Scientist: The target is the D-alanyl carrier protein of Latilactobacillus sakei subsp. sakei: MDVENTVVEILADLTGNDDIKDDMDMDLFETGTLDSMATVQLLLELQGQLDIDVPVSEFDRNEWATPNKIIAKAKELQ

The starting nanobody, numbered sequentially along its chain, is: QVQLVESGGGLVQAGGSLRLSCAASGRNFEIRLSGWFRQAPGKERDIVAAILPRNGFTYYADSVKGRFTISRDNAKNTVYLQMNSLKPEDTAVYYCNAAIRDLIRGITYKSWGQGTQVTVSS

The two are predicted to dock like this:
Amino acid sequence: MDVENTVVEILADLTGNDDIKDDMDMDLFETGTLDSMATVQLLLELQGQLDIDVPVSEFDRNEWATPNKIIAKAKELQ
Amino acid sequence: QVQLVESGGGLVQAGGSLRLSCAASGRNFEIRLSGWFRQAPGKERDIVAAILPRNGFTYYADSVKGRFTISRDNAKNTVYLQMNSLKPEDTAVYYCNAAIRDLIRGITYKSWGQGTQVTVSS
Repeated sequence: MDVENTVVEILADLTGNDDIKDDMDMDLFETGTLDSMATVQLLLELQGQLDIDVPVSEFDRNEWATPNKIIAKAKELQ
Repeated sequence: QVQLVESGGGLVQAGGSLRLSCAASGRNFEIRLSGWFRQAPGKERDIVAAILPRNGFTYYADSVKGRFTISRDNAKNTVYLQMNSLKPEDTAVYYCNAAIRDLIRGITYKSWGQGTQVTVSS
């Protein structure tokens, strides 16, 4: 699925490694994997690559906390 | 490693303007995201603005929307922050930050500039 692969590639690029695919339910904020810059980059990449427009003000850390949740939200918003 | 060099900081009266520049230099790299952060005394370093080179999409913190503009010159690997209608609350050290792709090793890392002081007098 292009959405799943795209999100995984974005997250791998943001974090600087490919470990994301080893734990798709990892909490990206509690682990410190996503910070404010990485969060902004994620939303801008989703807008550019998947045509998903999510304002930073509507970003909910609980709904976007894991790679699987991000994929699910991205599929919902397409 | 890619070096980020900031310029354009200084002292300015409230209501004034400054333009910050951040030039990236190095070999075999690609910028994946450029941004500006600021850190006021006793505060955490906060994101101010960011730009995605792939498509030009931008982000602004609510406190600076309508007053600050981020832009880039891809040919020069330089990012700018135009700061208008400056307020004393904008006083901070401003840092350039970028997500860098090393094209030889295929890894991504973050690089920071040295910081440039912006002081806005009332």

All structures and binding effects here are computed estimates that only experiments could confirm.

Is the F57W variant worth synthesizing if my goal is tighter predicted binding?

Colleague: No, it is predicted to bind far worse than the starting design, our reference. The binder's F57, in CDR2, rests against Q47 and G48 on a target helix. With tryptophan there is no reliable placement of the nanobody, so I can only infer that the double ring is too bulky there.

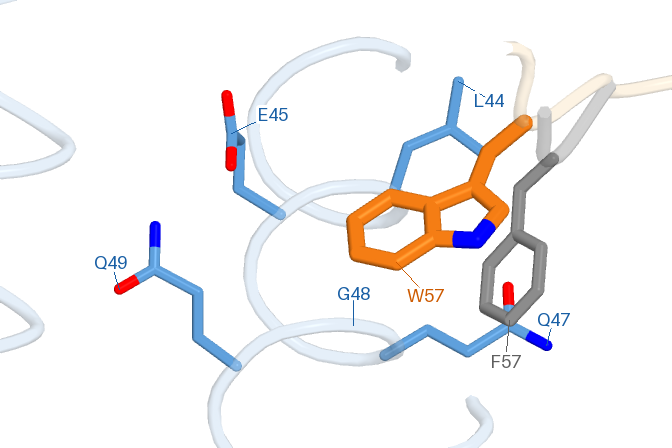
F57W near target L44, Q47 and G48, with the old side chain gray, the new one orange and target residues blue. Dashes in these pictures mark polar contacts in a single prediction; only those that persist from model to model count as bonds in the text.

Scientist: Does L52H strengthen or weaken the modelled complex?

Colleague: It weakens it greatly in the prediction. L52, also in CDR2, lies against the target's L44 and E45, and the histidine variant has no dependable binding geometry. A polar ring is probably a poor substitute for leucine beside the greasy L44.

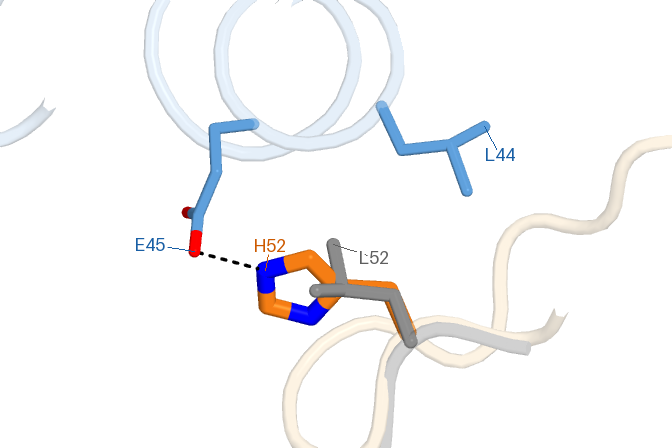
L52H beside target L44 and E45.

Scientist: Is predicted binding lower or higher after Y59P?

Colleague: Much lower. The binder's Y59, at the end of CDR2, covers target V40 and V56, whereas the proline variant cannot be placed with confidence. Proline removes a broad aromatic surface and restricts the backbone, and either could be responsible.

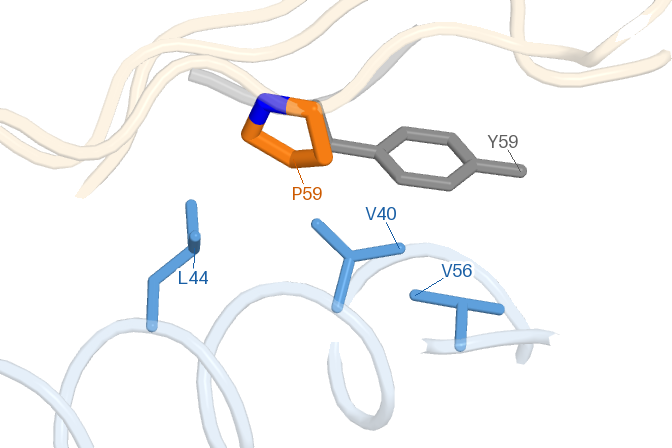
Y59P laid onto the reference's pose, with target V40, L44 and V56.

Scientist: Would L52A be worth making?

Colleague: No, it is expected to bind far worse, and its position on the target is uncertain. Alanine stays nonpolar but is presumably too short to reach target L44 and E45 as leucine does. Together with histidine, this suggests that position 52 needs both hydrophobic character and reach.

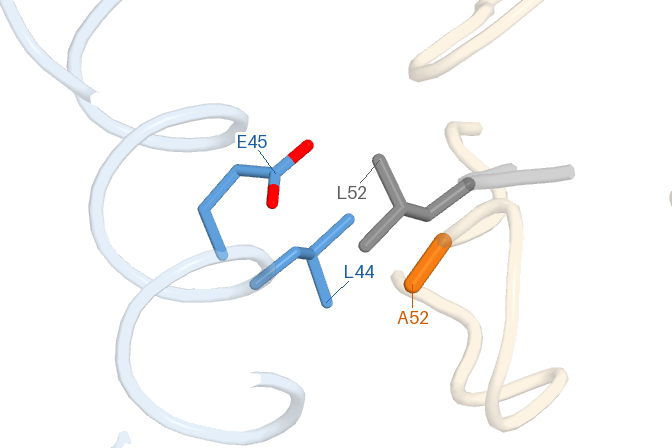
L52A with target L44 and E45.

Scientist: What do L33Q and Y59I together do to the complex?

Colleague: They are predicted to weaken it severely. In the reference, CDR1's L33 sits against target M37 and Q41, and Y59 covers the two target valines. The candidate yields no trustworthy arrangement. A polar amide beside methionine could hurt, as could losing the tyrosine ring, but I cannot separate them.

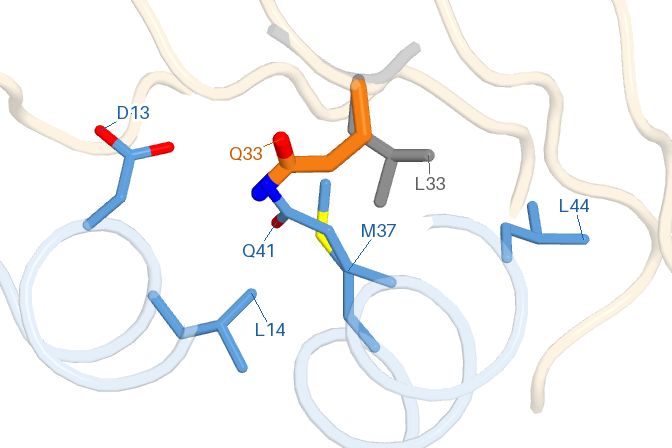
L33Q laid onto the reference's pose, near target M37, Q41 and L44.

Scientist: And with L33Q paired with R101K, does predicted binding go down or up?

Colleague: Far down, again without a settled binding mode. R101, in CDR3, forms a salt bridge with target D13 in the reference. Lysine keeps the charge, though with less reach and fewer hydrogen-bonding options. Sharing L33Q with the previous candidate makes glutamine a suspect, but it never appears alone.

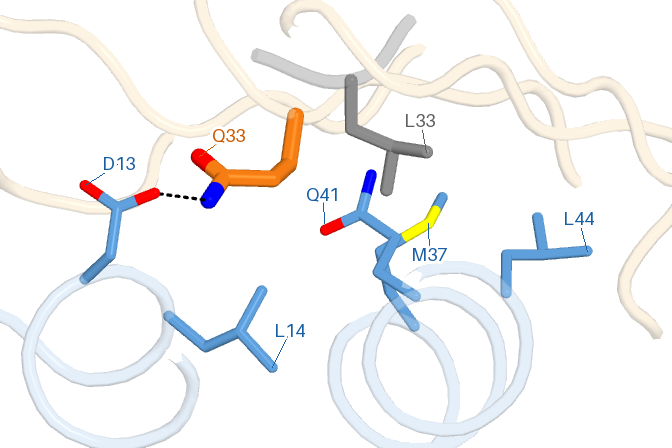
L33Q near target L14, M37 and Q41.

Scientist: Is a candidate with R54K and N55M worth synthesizing?

Colleague: No, its computed binding is far worse. In CDR2, R54 pairs with the target's E45, while N55 only grazes L44 and G48. The new contacts cannot be read reliably. Lysine may make a poorer bridge, or methionine may disturb the loop.

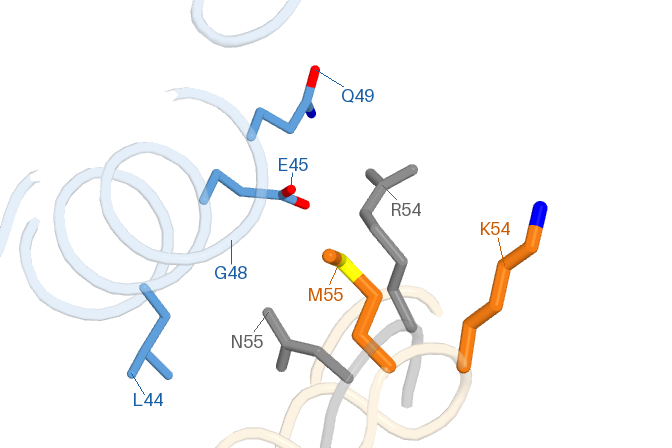
R54K and N55M near target L44, E45, G48 and Q49.

Scientist: Does F57T make the modelled complex stronger or weaker?

Colleague: Weaker, though the predicted loss is less drastic than with tryptophan. This candidate also lacks a convincing placement. Threonine is short and partly polar, so it probably cannot replace the surface that phenylalanine offers target Q47 and G48.

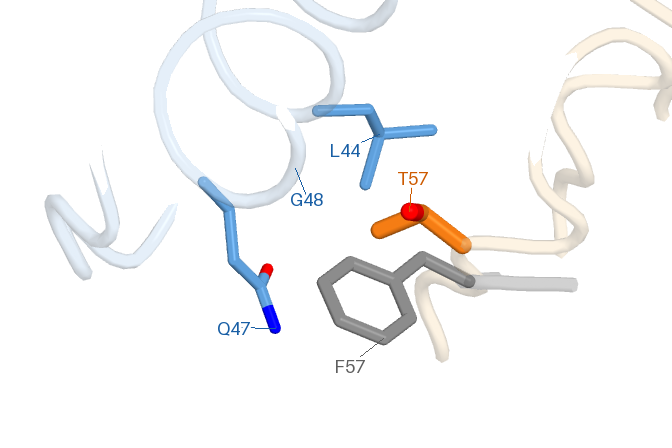
F57T beside target L44, Q47 and G48.

Scientist: Is binding expected to be lower or higher after R32S?

Colleague: Far lower in the prediction. R32, in CDR1, makes a salt bridge to target D13. The serine variant has no well-defined complex, and a short, neutral side chain could not form that bridge. With no other substitution present, this points to an important charge pair.

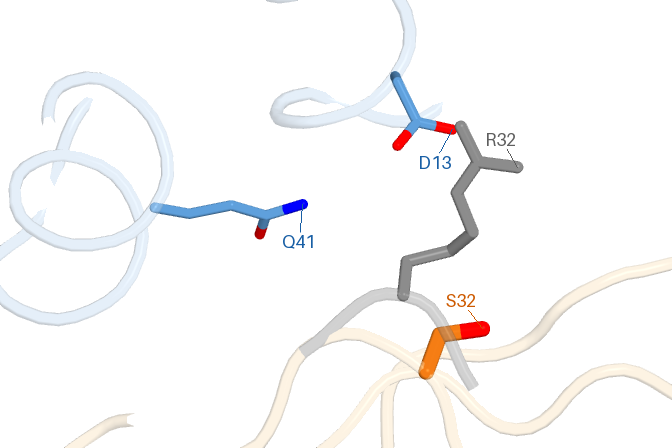
R32S laid onto the reference's pose, with target D13 and Q41.

Scientist: Would you synthesize N55Q with T108N?

Colleague: No, the pair is predicted to bind much worse. Both original residues are peripheral: N55 skims target L44 and G48, and CDR3's T108 skims D13 and G16. The candidate's placement is unresolved, and those faint contacts do not explain so large a loss.

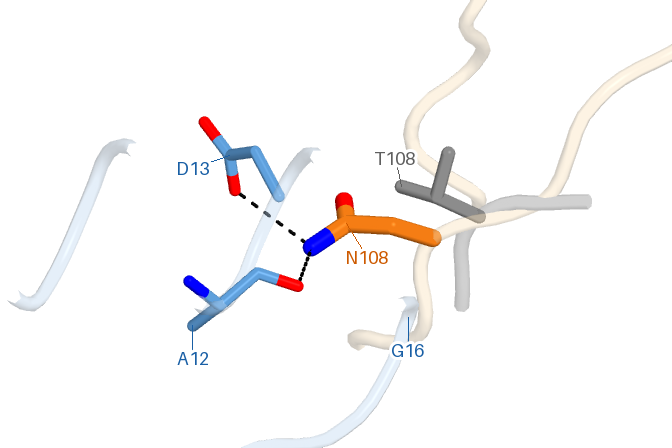
T108N near target A12, D13 and G16.

Scientist: Do L33W and A50P strengthen or weaken the predicted complex?

Colleague: They weaken it sharply. The binder's L33 normally meets target M37 and Q41, and A50, in CDR2, just brushes V40. No credible arrangement emerges after the substitutions. Tryptophan may crowd the target's helix and proline may distort the binder's strand, so neither can take the blame alone.

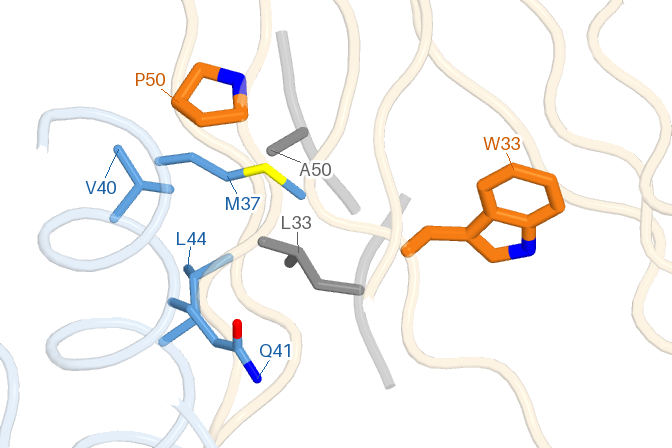
L33W and A50P laid onto the reference's pose, with target M37, V40, Q41 and L44.

Scientist: Where does F57L leave predicted binding, lower or higher?

Colleague: Higher, and this candidate becomes the reference. Phenylalanine lies against target Q47 and G48, whereas leucine keeps Q47 and engages L44. The binder's Y59 also picks up L44. My inference is that a branched, medium-sized hydrophobe fits this stretch of helix better than a ring, while offering more nonpolar surface than threonine.

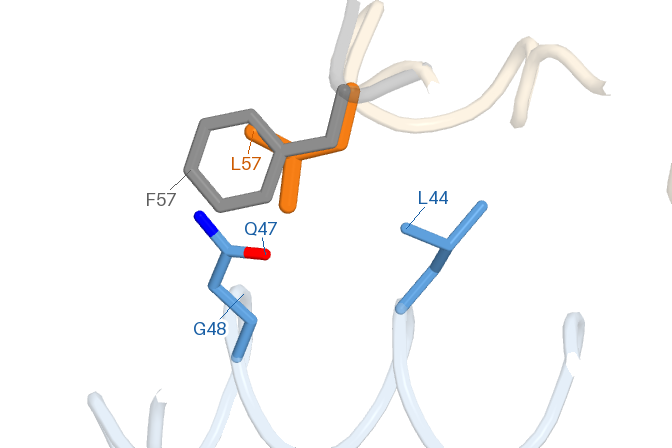
F57L with target L44, Q47 and G48.

Scientist: From that reference, is L57M worth making?

Colleague: No, it is predicted to bind worse, so leucine stays. Methionine meets the same target residues, L44 and Q47, so the contacts alone do not account for the difference. Its flexible, unbranched chain may fit less snugly.

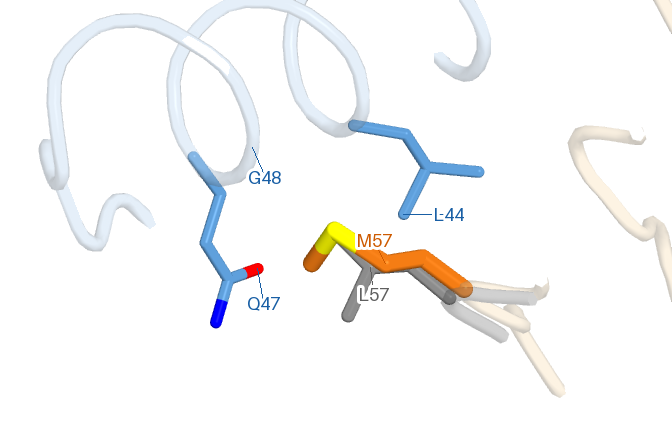
L57M against target L44 and Q47, with G48 nearby.

Scientist: Do R101H and K110Y, both in CDR3, strengthen or weaken the modelled complex?

Colleague: They weaken it in the prediction. R101 only brushes target D13 in the current reference, and histidine holds no steady contact. K110 gives up its salt bridge to target D35, while the tyrosine settles against M37 and A38 and hydrogen-bonds to Q41. Those gains may not repay the lost charge pair, although histidine could contribute too.

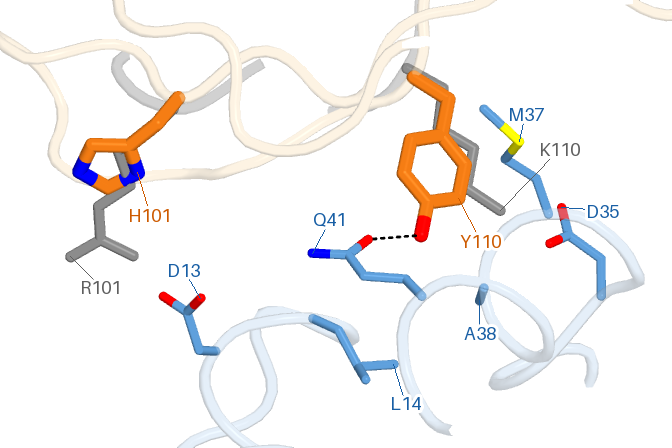
R101H and K110Y with target D13, D35, M37, A38 and Q41.

Scientist: Is computed binding lower or higher with L52V and L57R?

Colleague: Much lower. Both binder leucines contact target L44, with L52 also reaching E45 and L57 reaching Q47. The candidate has no reliable docking geometry. Shortening one leucine and putting a charge in place of the other plausibly spoils the hydrophobic cover over L44, though their shares are unknown.

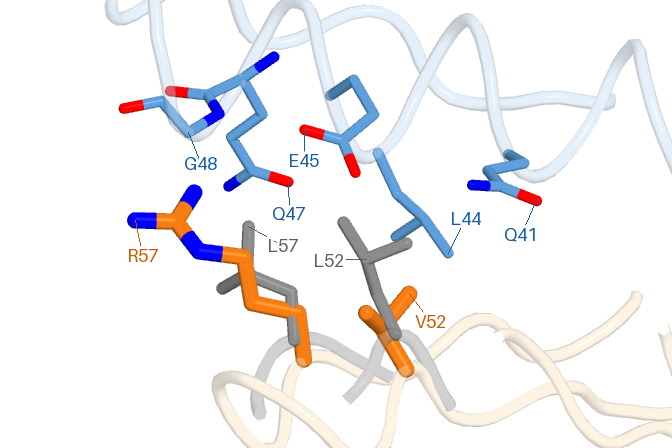
L52V and L57R around target L44, E45 and Q47.

Scientist: Does R32G with L57V merit synthesis?

Colleague: No, it is expected to bind far worse, and its placement is doubtful. Glycine cannot keep R32's bridge to target D13, and valine has less reach than leucine toward L44 and Q47. The serine result suggests that losing the bridge could be enough, so this says little about valine itself.

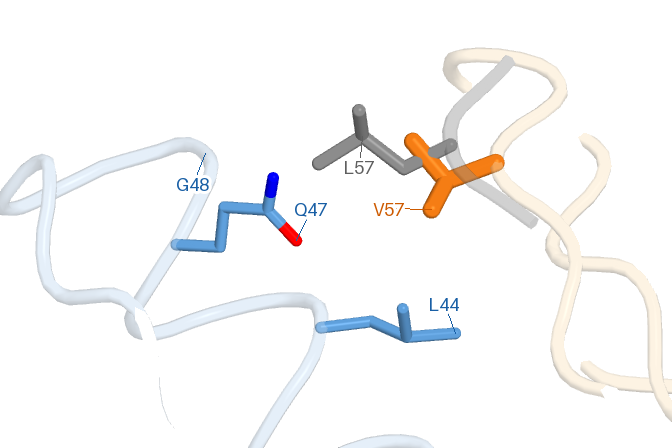
L57V near target L44, Q47 and G48.

Scientist: Do R32K and A98T strengthen or weaken the predicted complex?

Colleague: Neither; computed binding is about the same, and the reference stays. Lysine preserves the salt bridge to target D13, and CDR3 position 98 only grazes M37 as either alanine or threonine. Set beside serine and glycine, this suggests that position 32 needs a long, positive side chain, which need not be arginine.

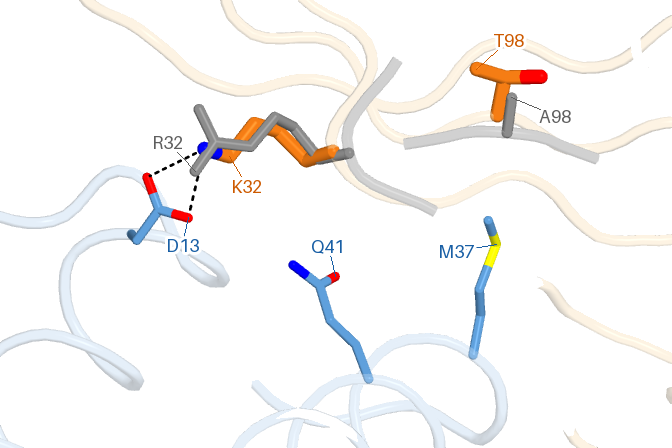
R32K and A98T with target D13, M37 and Q41.

Scientist: Is predicted binding lower or higher after A99R and T108I in CDR3?

Colleague: Higher, and both carry forward into the new reference. A99 has only glancing contact with target M37 and Q41. Arginine lies along M37 and A38 and hydrogen-bonds to Q41 and the backbone of L14, using both its hydrocarbon stem and its polar tip. Position 108 stays in light contact with target D13 and L14, adding T15 and G16 as isoleucine. Arginine looks like the larger contributor, but no candidate isolates it.

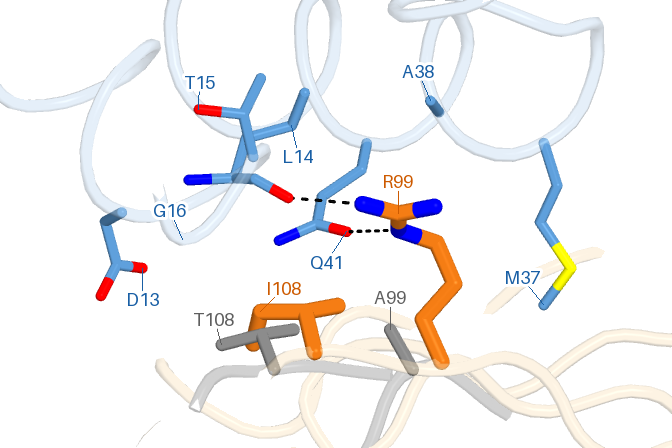
A99R and T108I with target L14, T15, M37, A38 and Q41.

Scientist: Is the variant with L33I and S34I in CDR1 worth synthesizing?

Colleague: Yes, likely worth it: it is predicted to bind better and becomes the reference. I33 keeps leucine's contacts with target M37 and Q41 and adds V40. Position 34 only skims M37 before and after, but the binder's I47 and A50 now rest against that methionine too. The pair may improve the hydrophobic fit around M37, though I cannot credit either alone.

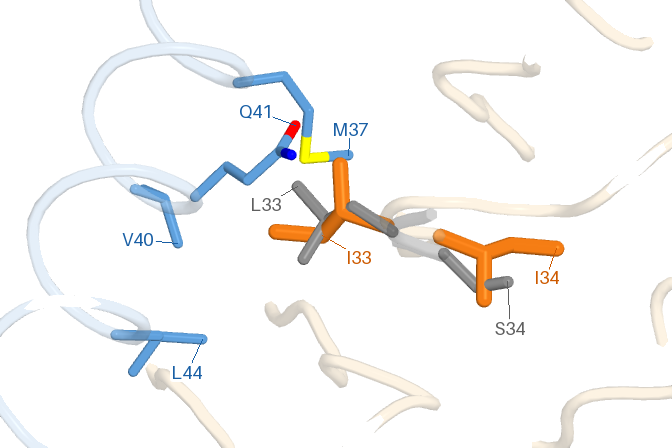
L33I and S34I near target M37, V40 and Q41.

Scientist: Which design is best overall?

Colleague: That one, carrying L33I, S34I, F57L, A99R and T108I. It is predicted to bind far better than the start, with a confidently modelled interface. Its sequence is: QVQLVESGGGLVQAGGSLRLSCAASGRNFEIRIIGWFRQAPGKERDIVAAILPRNGLTYYADSVKGRFTISRDNAKNTVYLQMNSLKPEDTAVYYCNARIRDLIRGIIYKSWGQGTQVTVSS

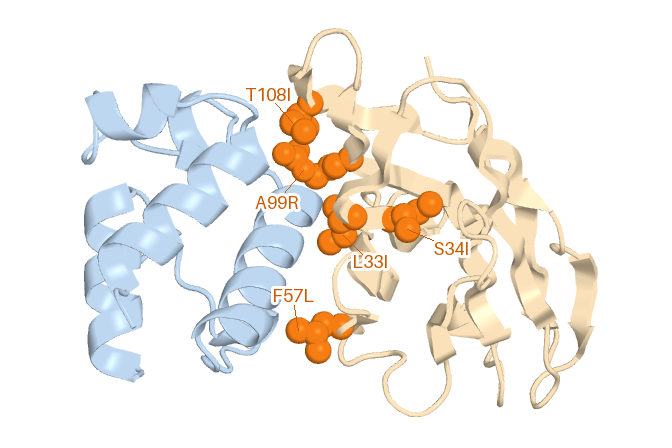
The whole final complex, with the target pale blue, the binder pale orange and side chains that differ from the start as orange spheres.

Scientist: What does this target want from a binder?

Colleague: The predictions favor close, mostly hydrophobic cover along the target's helical face. Target M37 is surrounded by the binder's I33, A50, N97, R99 and framework residues F37 and I47. Target V40 meets I33, I47 and Y59, with the tyrosine also covering V56. Around target L44, leucine is the preferred residue among those tried at both 52 and 57.

Around that core, they favor positive side chains facing the target's acids: arginine or lysine at 32 for D13, R54 for E45 and K110 for D35. R99 adds hydrogen bonds to target Q41 and the L14 backbone, and I108 rests against T15 in the final model.

They argue against a short, neutral residue at 32, histidine or alanine at 52, tryptophan, threonine or methionine at 57, and proline at 59. Glutamine or tryptophan at 33 and replacements for R54 or K110 also look risky, although that evidence comes only from paired substitutions.